# Varying an antibody Fv against an HMA domain

The surface this antibody covers runs from a cysteine-bearing loop along the adjoining helix, with a strand on one side and the end of a second helix on the other. It belongs to an HMA (heavy-metal-associated) domain-containing protein from Actinomycetota. Every structure and binding outcome here comes from computation, not measurement.

Target sequence: MATSTYTVTGMTCGHCVASVRQEIGKIDGVTSVDVDLASGRVQVESAAPLAAADVAAAVDEAGYQVAS

Starting Fv: VH: QVQLVESGGGVVRPGRSLRLSCAASGFTSRVGSDNWVRQAPGKGLEWVAYILGGDDNIYYRDSVKGRFTISRDDSKNTLYLQMNSLRTEDTAVYYCARDYAGEDVPPSELPVEVVWGLGTTVTVSS VL: DIVMTQSPLSLSVTPGEPASISCRSSQSVLRKKRYNMLDWYLQKPGHSPQLLIYLASNRASGVPDRFSGSGSGTEYTLKISRVEAEDVGVYYCMQLFQYPYTFGQGTKLEIK

Predicted starting complex, target first:
Amino acid sequence: MATSTYTVTGMTCGHCVASVRQEIGKIDGVTSVDVDLASGRVQVESAAPLAAADVAAAVDEAGYQVAS
Amino acid sequence: QVQLVESGGGVVRPGRSLRLSCAASGFTSRVGSDNWVRQAPGKGLEWVAYILGGDDNIYYRDSVKGRFTISRDDSKNTLYLQMNSLRTEDTAVYYCARDYAGEDVPPSELPVEVVWGLGTTVTVSS
Amino acid sequence: DIVMTQSPLSLSVTPGEPASISCRSSQSVLRKKRYNMLDWYLQKPGHSPQLLIYLASNRASGVPDRFSGSGSGTEYTLKISRVEAEDVGVYYCMQLFQYPYTFGQGTKLEIK
Repeated sequence: MATSTYTVTGMTCGHCVASVRQEIGKIDGVTSVDVDLASGRVQVESAAPLAAADVAAAVDEAGYQVAS
Repeated sequence: QVQLVESGGGVVRPGRSLRLSCAASGFTSRVGSDNWVRQAPGKGLEWVAYILGGDDNIYYRDSVKGRFTISRDDSKNTLYLQMNSLRTEDTAVYYCARDYAGEDVPPSELPVEVVWGLGTTVTVSS
Repeated sequence: DIVMTQSPLSLSVTPGEPASISCRSSQSVLRKKRYNMLDWYLQKPGHSPQLLIYLASNRASGVPDRFSGSGSGTEYTLKISRVEAEDVGVYYCMQLFQYPYTFGQGTKLEIK
């Protein structure tokens, strides 16, 4: 089990959070996605460590960006 | 159970000010995005202002910019709308609404929650 | 501002019959070819608005499955498969693609 944390920019509402959770949740091995809207903090639990590029692509597919 | 309750409405003359409050209760520790939406008598809904967090993400509809100020006091869990230089066209029922992602739902869902208050009436007349 | 146009503005329906309300946006509210940033609300007489459908097609918690939403881009539809007396009120679409958020004019649904 691995835990990774990202900061996502551009989320402004609950609809944004739901979209980010859905796209990250499509990544194989993801078991939970916790999003704090006010801070943009996204915490991902997964069976194995995730590639940062896969998380960034999921966030981009939802319409947002991972902060470097 | 979650709840939003507005207060502070009243009858005032044009050019005067009012401050609306929206008390939130029953929410988890998460901070949501908060909105003021108004409805003129016999008319549809009109979005007024938005705030996320405490300071940096604030937006207004053009017709109220410079006259209205949205703010939030997290220690009191209360949203405010300071309305200055009121005009007759500001007459409406004012609702607060919180838009946030729901929790404890299956992974296959898009969990969105929107909670509305009961509204407070503002009447601006000469 | 994105203008949201509903039709019809009023409809009268016999209980048990279907109803359909359309909402057209002046520009696309589809984000990233995937997320239609369009909600539907119902305001029952004497009440605050309540969320029915979010992101064009997802029913909010507690909303009966006789309500459904569809559409993409600039054209959106709310359908009620069998209208019941409790469905009376004014229906609004709202875009949340960009600020300012904007509502349609509302569609008043009445029972014949």

Antibody residues carry the prefix H: for the heavy chain or L: for the light chain, and are numbered sequentially along each chain rather than by an antibody scheme. Unprefixed residues, such as H15 and L37, belong to the target. Each round makes one change to the parent sequence, the best design so far, and is compared with it.

Round 1. The thing to know about H:D99I is that it is predicted to weaken the interaction with the target. In CDR-H3, the aspartate hydrogen-bonds to H15 and the backbone of G14, at the start of the first helix. An isoleucine side chain cannot make such bonds, which probably explains the loss, although the variant's pose is too uncertain to inspect. The aspartate stays.

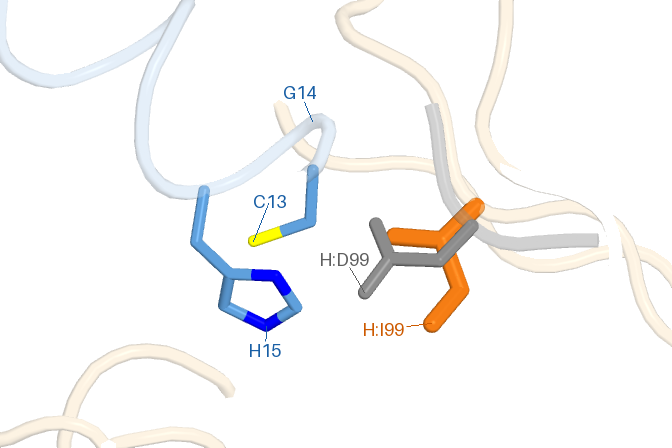
H:D99I near C13, G14 and H15, with the old side chain gray, the new one orange and target residues blue. In every panel, a dashed line is a polar contact in that particular model; some don't hold up in repeat predictions, and the text doesn't count them.

Round 2. Under the L:L96I variant, interaction with the target is expected to be essentially unaffected. This CDR-L3 leucine rests against H15. Isoleucine has the same size and hydrophobic character, so it may serve equally well, but the model cannot place it reliably. The parent sequence keeps leucine.

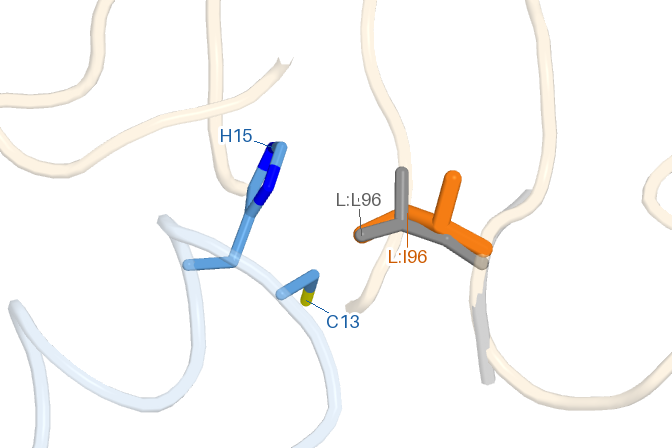
L:L96I with target residues C13 and H15.

Round 3. Under H:V31N, the modelled interface becomes stronger. The valine in CDR-H1 only grazes L37 and A38, whereas asparagine lies against V17 and hydrogen-bonds to the backbone of strand residue V35. A compact amide seems well suited to an exposed strand backbone. Elsewhere, H:P107 gains contact with T31, while L:R31 loses hydrogen bonds to S19 and the A62 backbone. The change is carried forward.

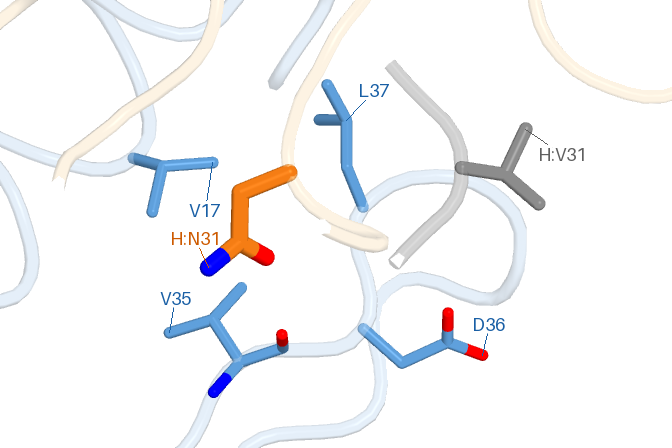
H:V31N with V17, V35, D36 and L37, the old binder overlaid on the new pose.

Round 4. The thing to know about H:L110V is that it leaves the predicted interaction much as it was. Leucine in CDR-H3 covers A18 and Q22 on the first helix. Valine keeps A18 and meets R21 instead, and H:R30 gains a salt bridge to D36. This patch appears to accept either aliphatic side chain. The change is not kept.

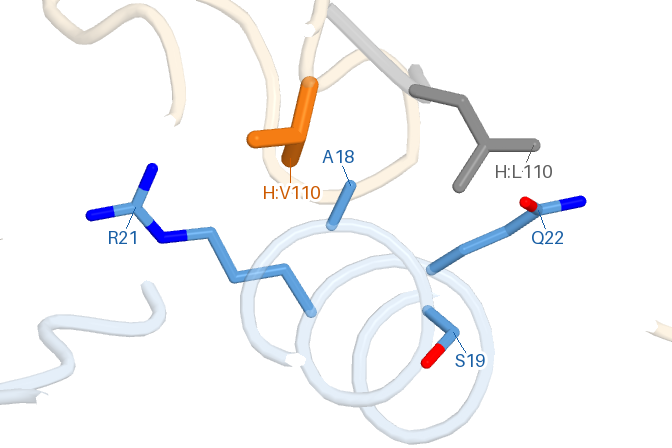
H:L110V beside A18, S19, R21 and Q22.

Round 5. With H:S108G, predicted binding is largely unaffected. This CDR-H3 serine hydrogen-bonds to Q22 through its own backbone. Glycine merely brushes R21, Q22 and G25, and neighbouring H:P107 loses contact with V33. These losses carry no evident cost, suggesting that the contacts contribute little individually. Serine remains.

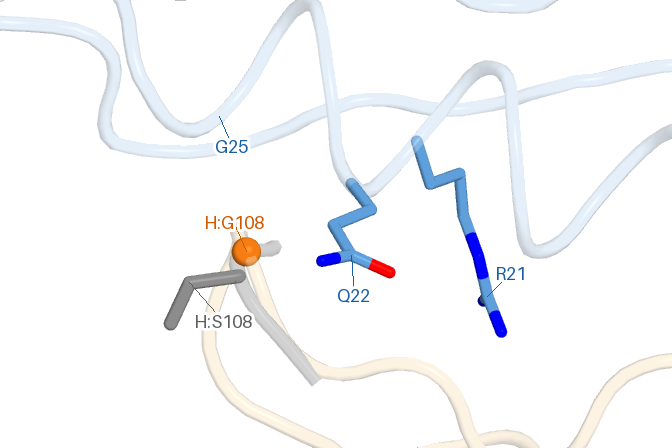
H:S108G with R21, Q22 and G25.

Round 6. Under H:V105P, the computed interface becomes neither stronger nor weaker. The valine's backbone, also in CDR-H3, hydrogen-bonds to R21. Proline, whose ring restricts the backbone, makes only faint contact with R21, and H:P107 again leaves V33. This stretch of the loop seems to tolerate some rearrangement. The parent sequence stands.

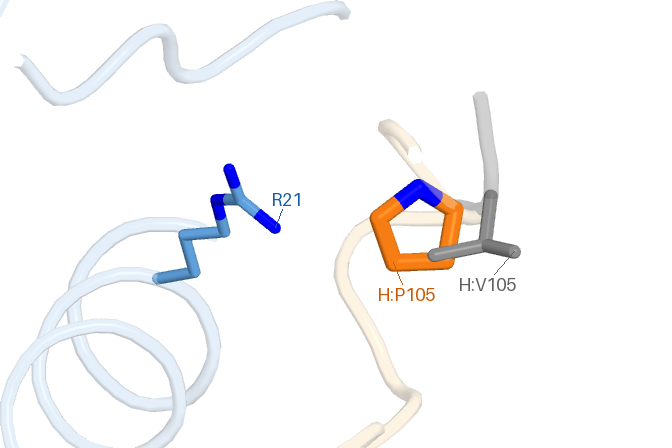
H:V105P beside target residue R21.

Round 7. The thing to know about H:N31W is that it weakens the modelled interaction. The asparagine's contact with V17 and its bond to the V35 backbone both disappear, leaving a tryptophan that just skims L37. L:R31 also loses contact with G63. Like valine, the bulky indole probably cannot offer the strand a well-placed polar group, so a larger side chain need not mean more contact. Asparagine is retained.

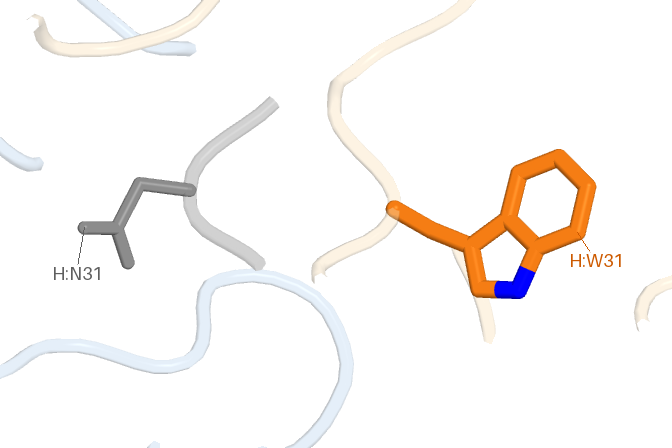
H:N31W, the old binder overlaid on the new pose, with no target residue near enough to draw.

Round 8. Under the H:P106Q variant, interaction with the target is predicted to stay about level. This CDR-H3 proline hardly reaches R21, and glutamine finds no lasting partner, so the position looks peripheral. The contact of H:P107 with V33 and the hydrogen bond from L:R31 to Y64 vanish without apparent penalty. Proline stays.

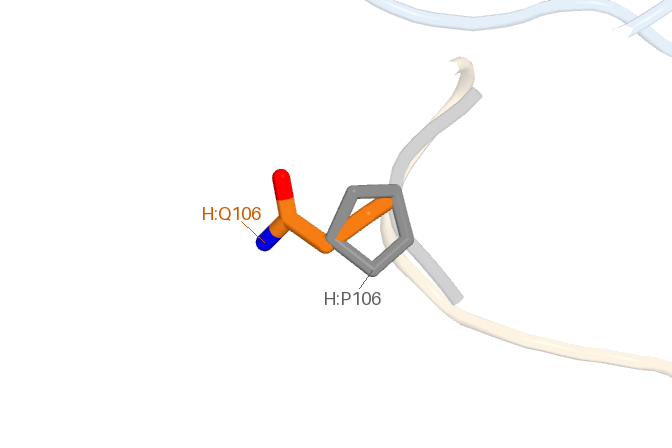
H:P106Q, with no target residue within drawing range.

Round 9. Under L:L55G, the interface is expected to become weaker. This CDR-L2 leucine helps surround H15, together with L:D39, L:L96 and H:V112. Glycine scarcely touches the histidine, and H:P107 loses contact with T31. Removing the side chain probably opens one wall of the pocket that holds the H15 ring. The change is dropped.

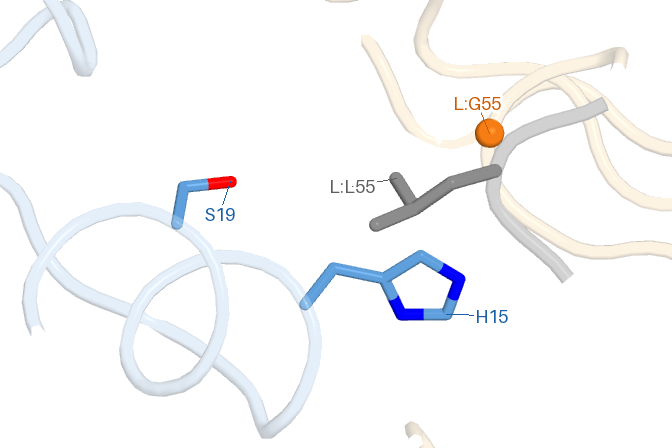
L:L55G with H15 and S19.

Round 10. The thing to know about L:K32G is that it greatly strengthens the predicted interaction. The CDR-L1 lysine lies along D60, E61 and G63, at the end of the second helix, and forms a salt bridge with D60. Glycine touches this stretch only lightly, but its neighbour L:K33 now settles against E61 and makes a backbone-to-backbone hydrogen bond with it. Glycine's small size and flexibility plausibly let the loop fit better. That appears to outweigh losing the salt bridge, the H:P107 contact with T31 and the L:R31 bond to Y64. This variant becomes the parent sequence.

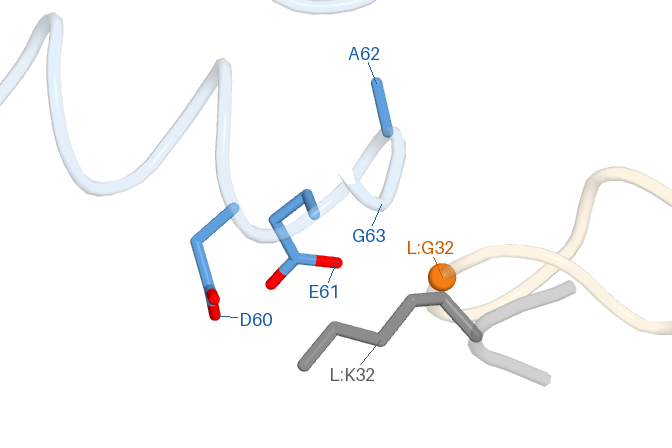
L:K32G alongside D60, E61, A62 and G63.

Round 11. Under the L:Y35R variant, interaction with the target is predicted to be strongly disfavoured. The CDR-L1 tyrosine spans both helices, touching S19, E23 and A62 and hydrogen-bonding to Q22 and E23. Arginine reaches the same residues and even forms a salt bridge with E23, so its own contacts do not explain the drop. However, L:K33 loses its backbone bond to E61, while H:L110 shifts from V17 and R21 to Q22. The rigid ring may support the loop in a way that flexible arginine cannot. Tyrosine is kept.

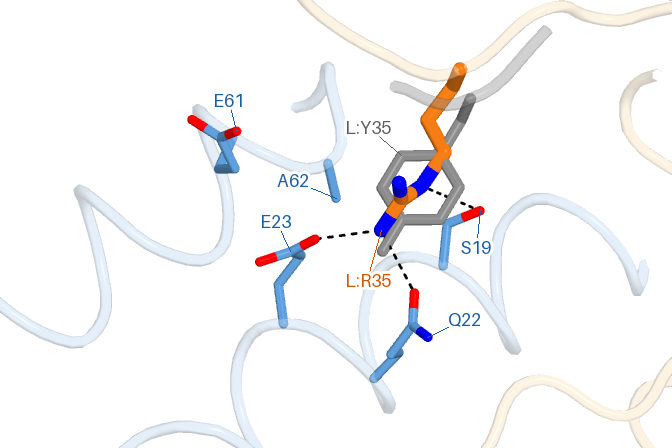
L:Y35R among S19, Q22, E23, E61 and A62.

Round 12. Under H:V114Y, the modelled interface becomes weaker. Valine in CDR-H3 sits at the fringe of H15, while tyrosine presses against it. Added contact alone does not account for a loss, though a large ring might crowd a histidine that is already well enclosed. The parent sequence keeps valine.

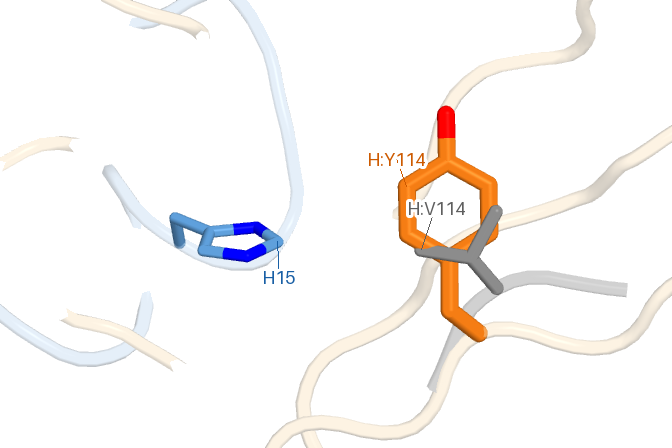
H:V114Y beside target residue H15.

Round 13. The thing to know about L:G32Y is that it sharply weakens the computed interaction. Where glycine makes only glancing contact, tyrosine lies against D60 and E61 and hydrogen-bonds to D60, and L:R31 regains its bond to Y64. Yet L:K33 loses both its packing and its backbone bond with E61, and H:R30 loses its bond to the V35 backbone. Lysine and tyrosine thus point to the same inference: a large side chain here displaces a more valuable backbone contact next door. Glycine stays.

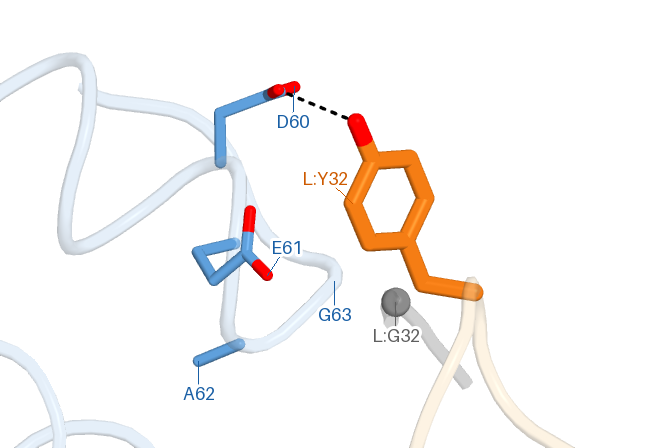
L:G32Y alongside D60, E61, A62 and G63.

Round 14. With H:S33D, binding is expected to be disfavoured. The CDR-H1 serine lightly touches T12 and C13 in the target's loop. Aspartate packs against C13, while H:D99 loses that contact and gains a hydrogen bond to H15. H:N31 also leaves V17, and H:R30 loses its bond to the V35 backbone. A second carboxylate near H:D99 may unsettle both heavy-chain loops. The change is set aside.

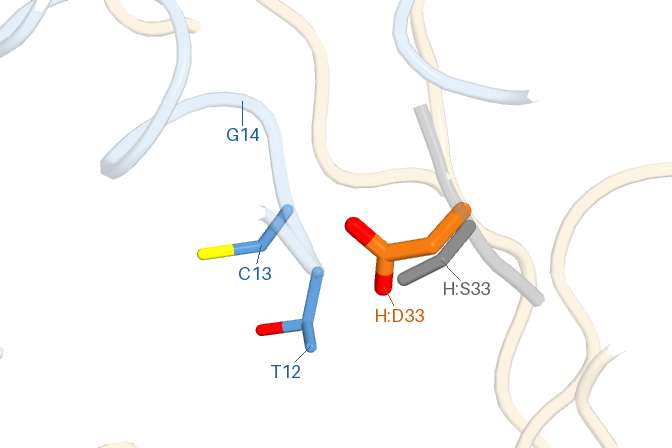
H:S33D with T12, C13 and G14.

Round 15. Under H:R30F, the predicted interface becomes weaker. This CDR-H1 arginine forms salt bridges with D34 and D36 and hydrogen-bonds to the V35 backbone between them. Phenylalanine holds no consistent contact, and H:N31 and H:L110 both lose touch with V17. The acidic strand likely prefers a positive hydrogen-bond donor to an uncharged ring. Arginine remains.

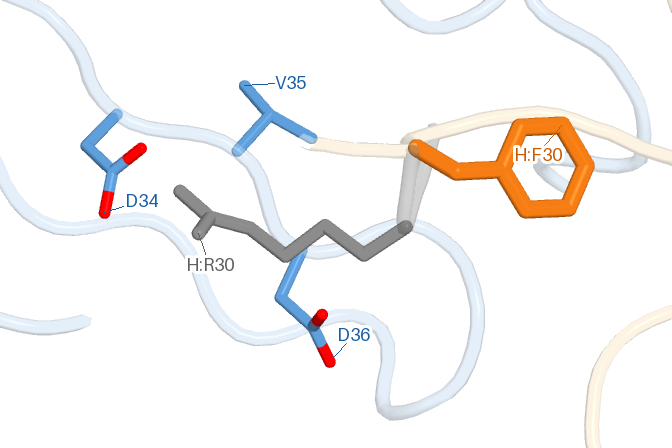
H:R30F with D34, V35 and D36.

Round 16. The thing to know about H:N57S is that it leaves the modelled interaction about the same. The CDR-H2 asparagine only just reaches A38, and the shorter serine has no stable partner, as fits a position on the rim. H:P107 gains a backbone bond to Q22, L:R31 bonds to Y64, and H:L110 trades V17 and R21 for Q22, with no clear net benefit. The parent sequence is unchanged.

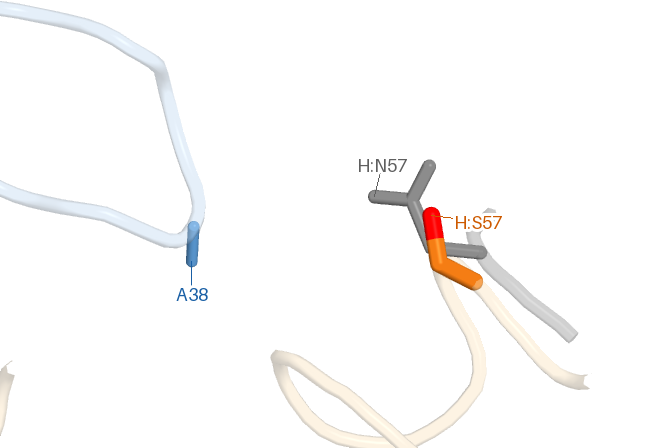
H:N57S near target residue A38.

Round 17. Under the L:Y99F variant, interaction with the target is predicted to be favoured. This CDR-L3 ring only grazes T12, with or without its hydroxyl. Farther away, H:P107 gains a backbone-to-backbone bond with Q22, H:L110 moves from V17 and R21 to Q22, and H:R30 loses its bond to V35. Similar CDR-H3 shifts bring no gain in round 16, so the contacts leave this improvement unexplained. The change is carried forward.

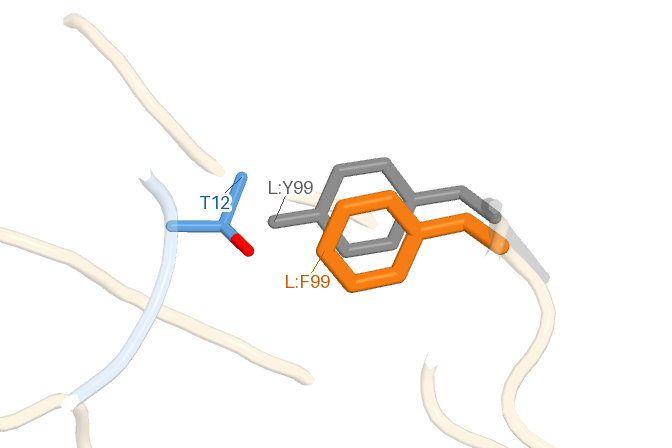
L:Y99F near target residue T12.

The best design overall is H:V31N/L:K32G/L:Y99F. It ranks far above the starting Fv in predicted binding, and its interface is modelled with confidence.

Final Fv: VH: QVQLVESGGGVVRPGRSLRLSCAASGFTSRNGSDNWVRQAPGKGLEWVAYILGGDDNIYYRDSVKGRFTISRDDSKNTLYLQMNSLRTEDTAVYYCARDYAGEDVPPSELPVEVVWGLGTTVTVSS VL: DIVMTQSPLSLSVTPGEPASISCRSSQSVLRGKRYNMLDWYLQKPGHSPQLLIYLASNRASGVPDRFSGSGSGTEYTLKISRVEAEDVGVYYCMQLFQFPYTFGQGTKLEIK

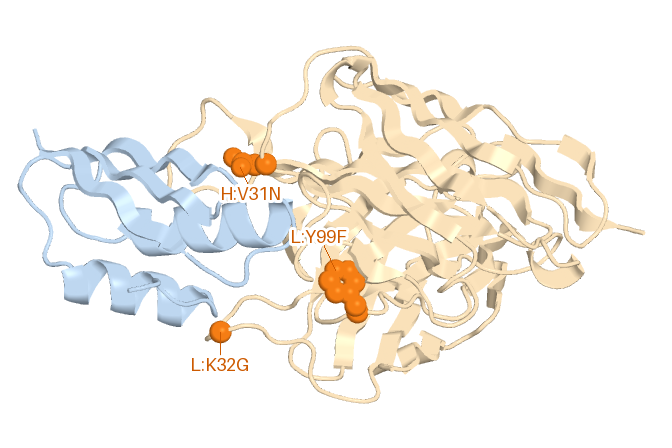
The whole final complex, with the target pale blue, the binder pale orange and side chains that differ from the start as orange spheres.

The predictions favour a binder that encloses H15 with aliphatic side chains at L:L55, L:L96 and H:V112 and a hydrogen-bonding carboxylate at L:D39. Beside that pocket, they favour aspartate at H:D99 to meet the G14 backbone, while H:Y50 and H:L52 cover T12. Along the strand, they prefer a small amide at H:N31, which bonds to the V35 and L37 backbones in the final model. They also prefer arginine to phenylalanine at H:R30, although it is not among that model's main contacts.

Across the helices, the predictions favour tyrosine at L:Y35 and glycine at L:G32, with the L:K33 backbone meeting E61. Phenylalanine is preferred to tyrosine at L:F99, for no clear structural reason, and the CDR-H3 stretch facing R21 and Q22 tolerates each change tried. The models argue against opening or crowding the H15 pocket, adding an acid beside C13, replacing polar partners of the target's backbone with hydrophobic residues, and gaining a side-chain contact at the expense of the CDR-L1 backbone's fit.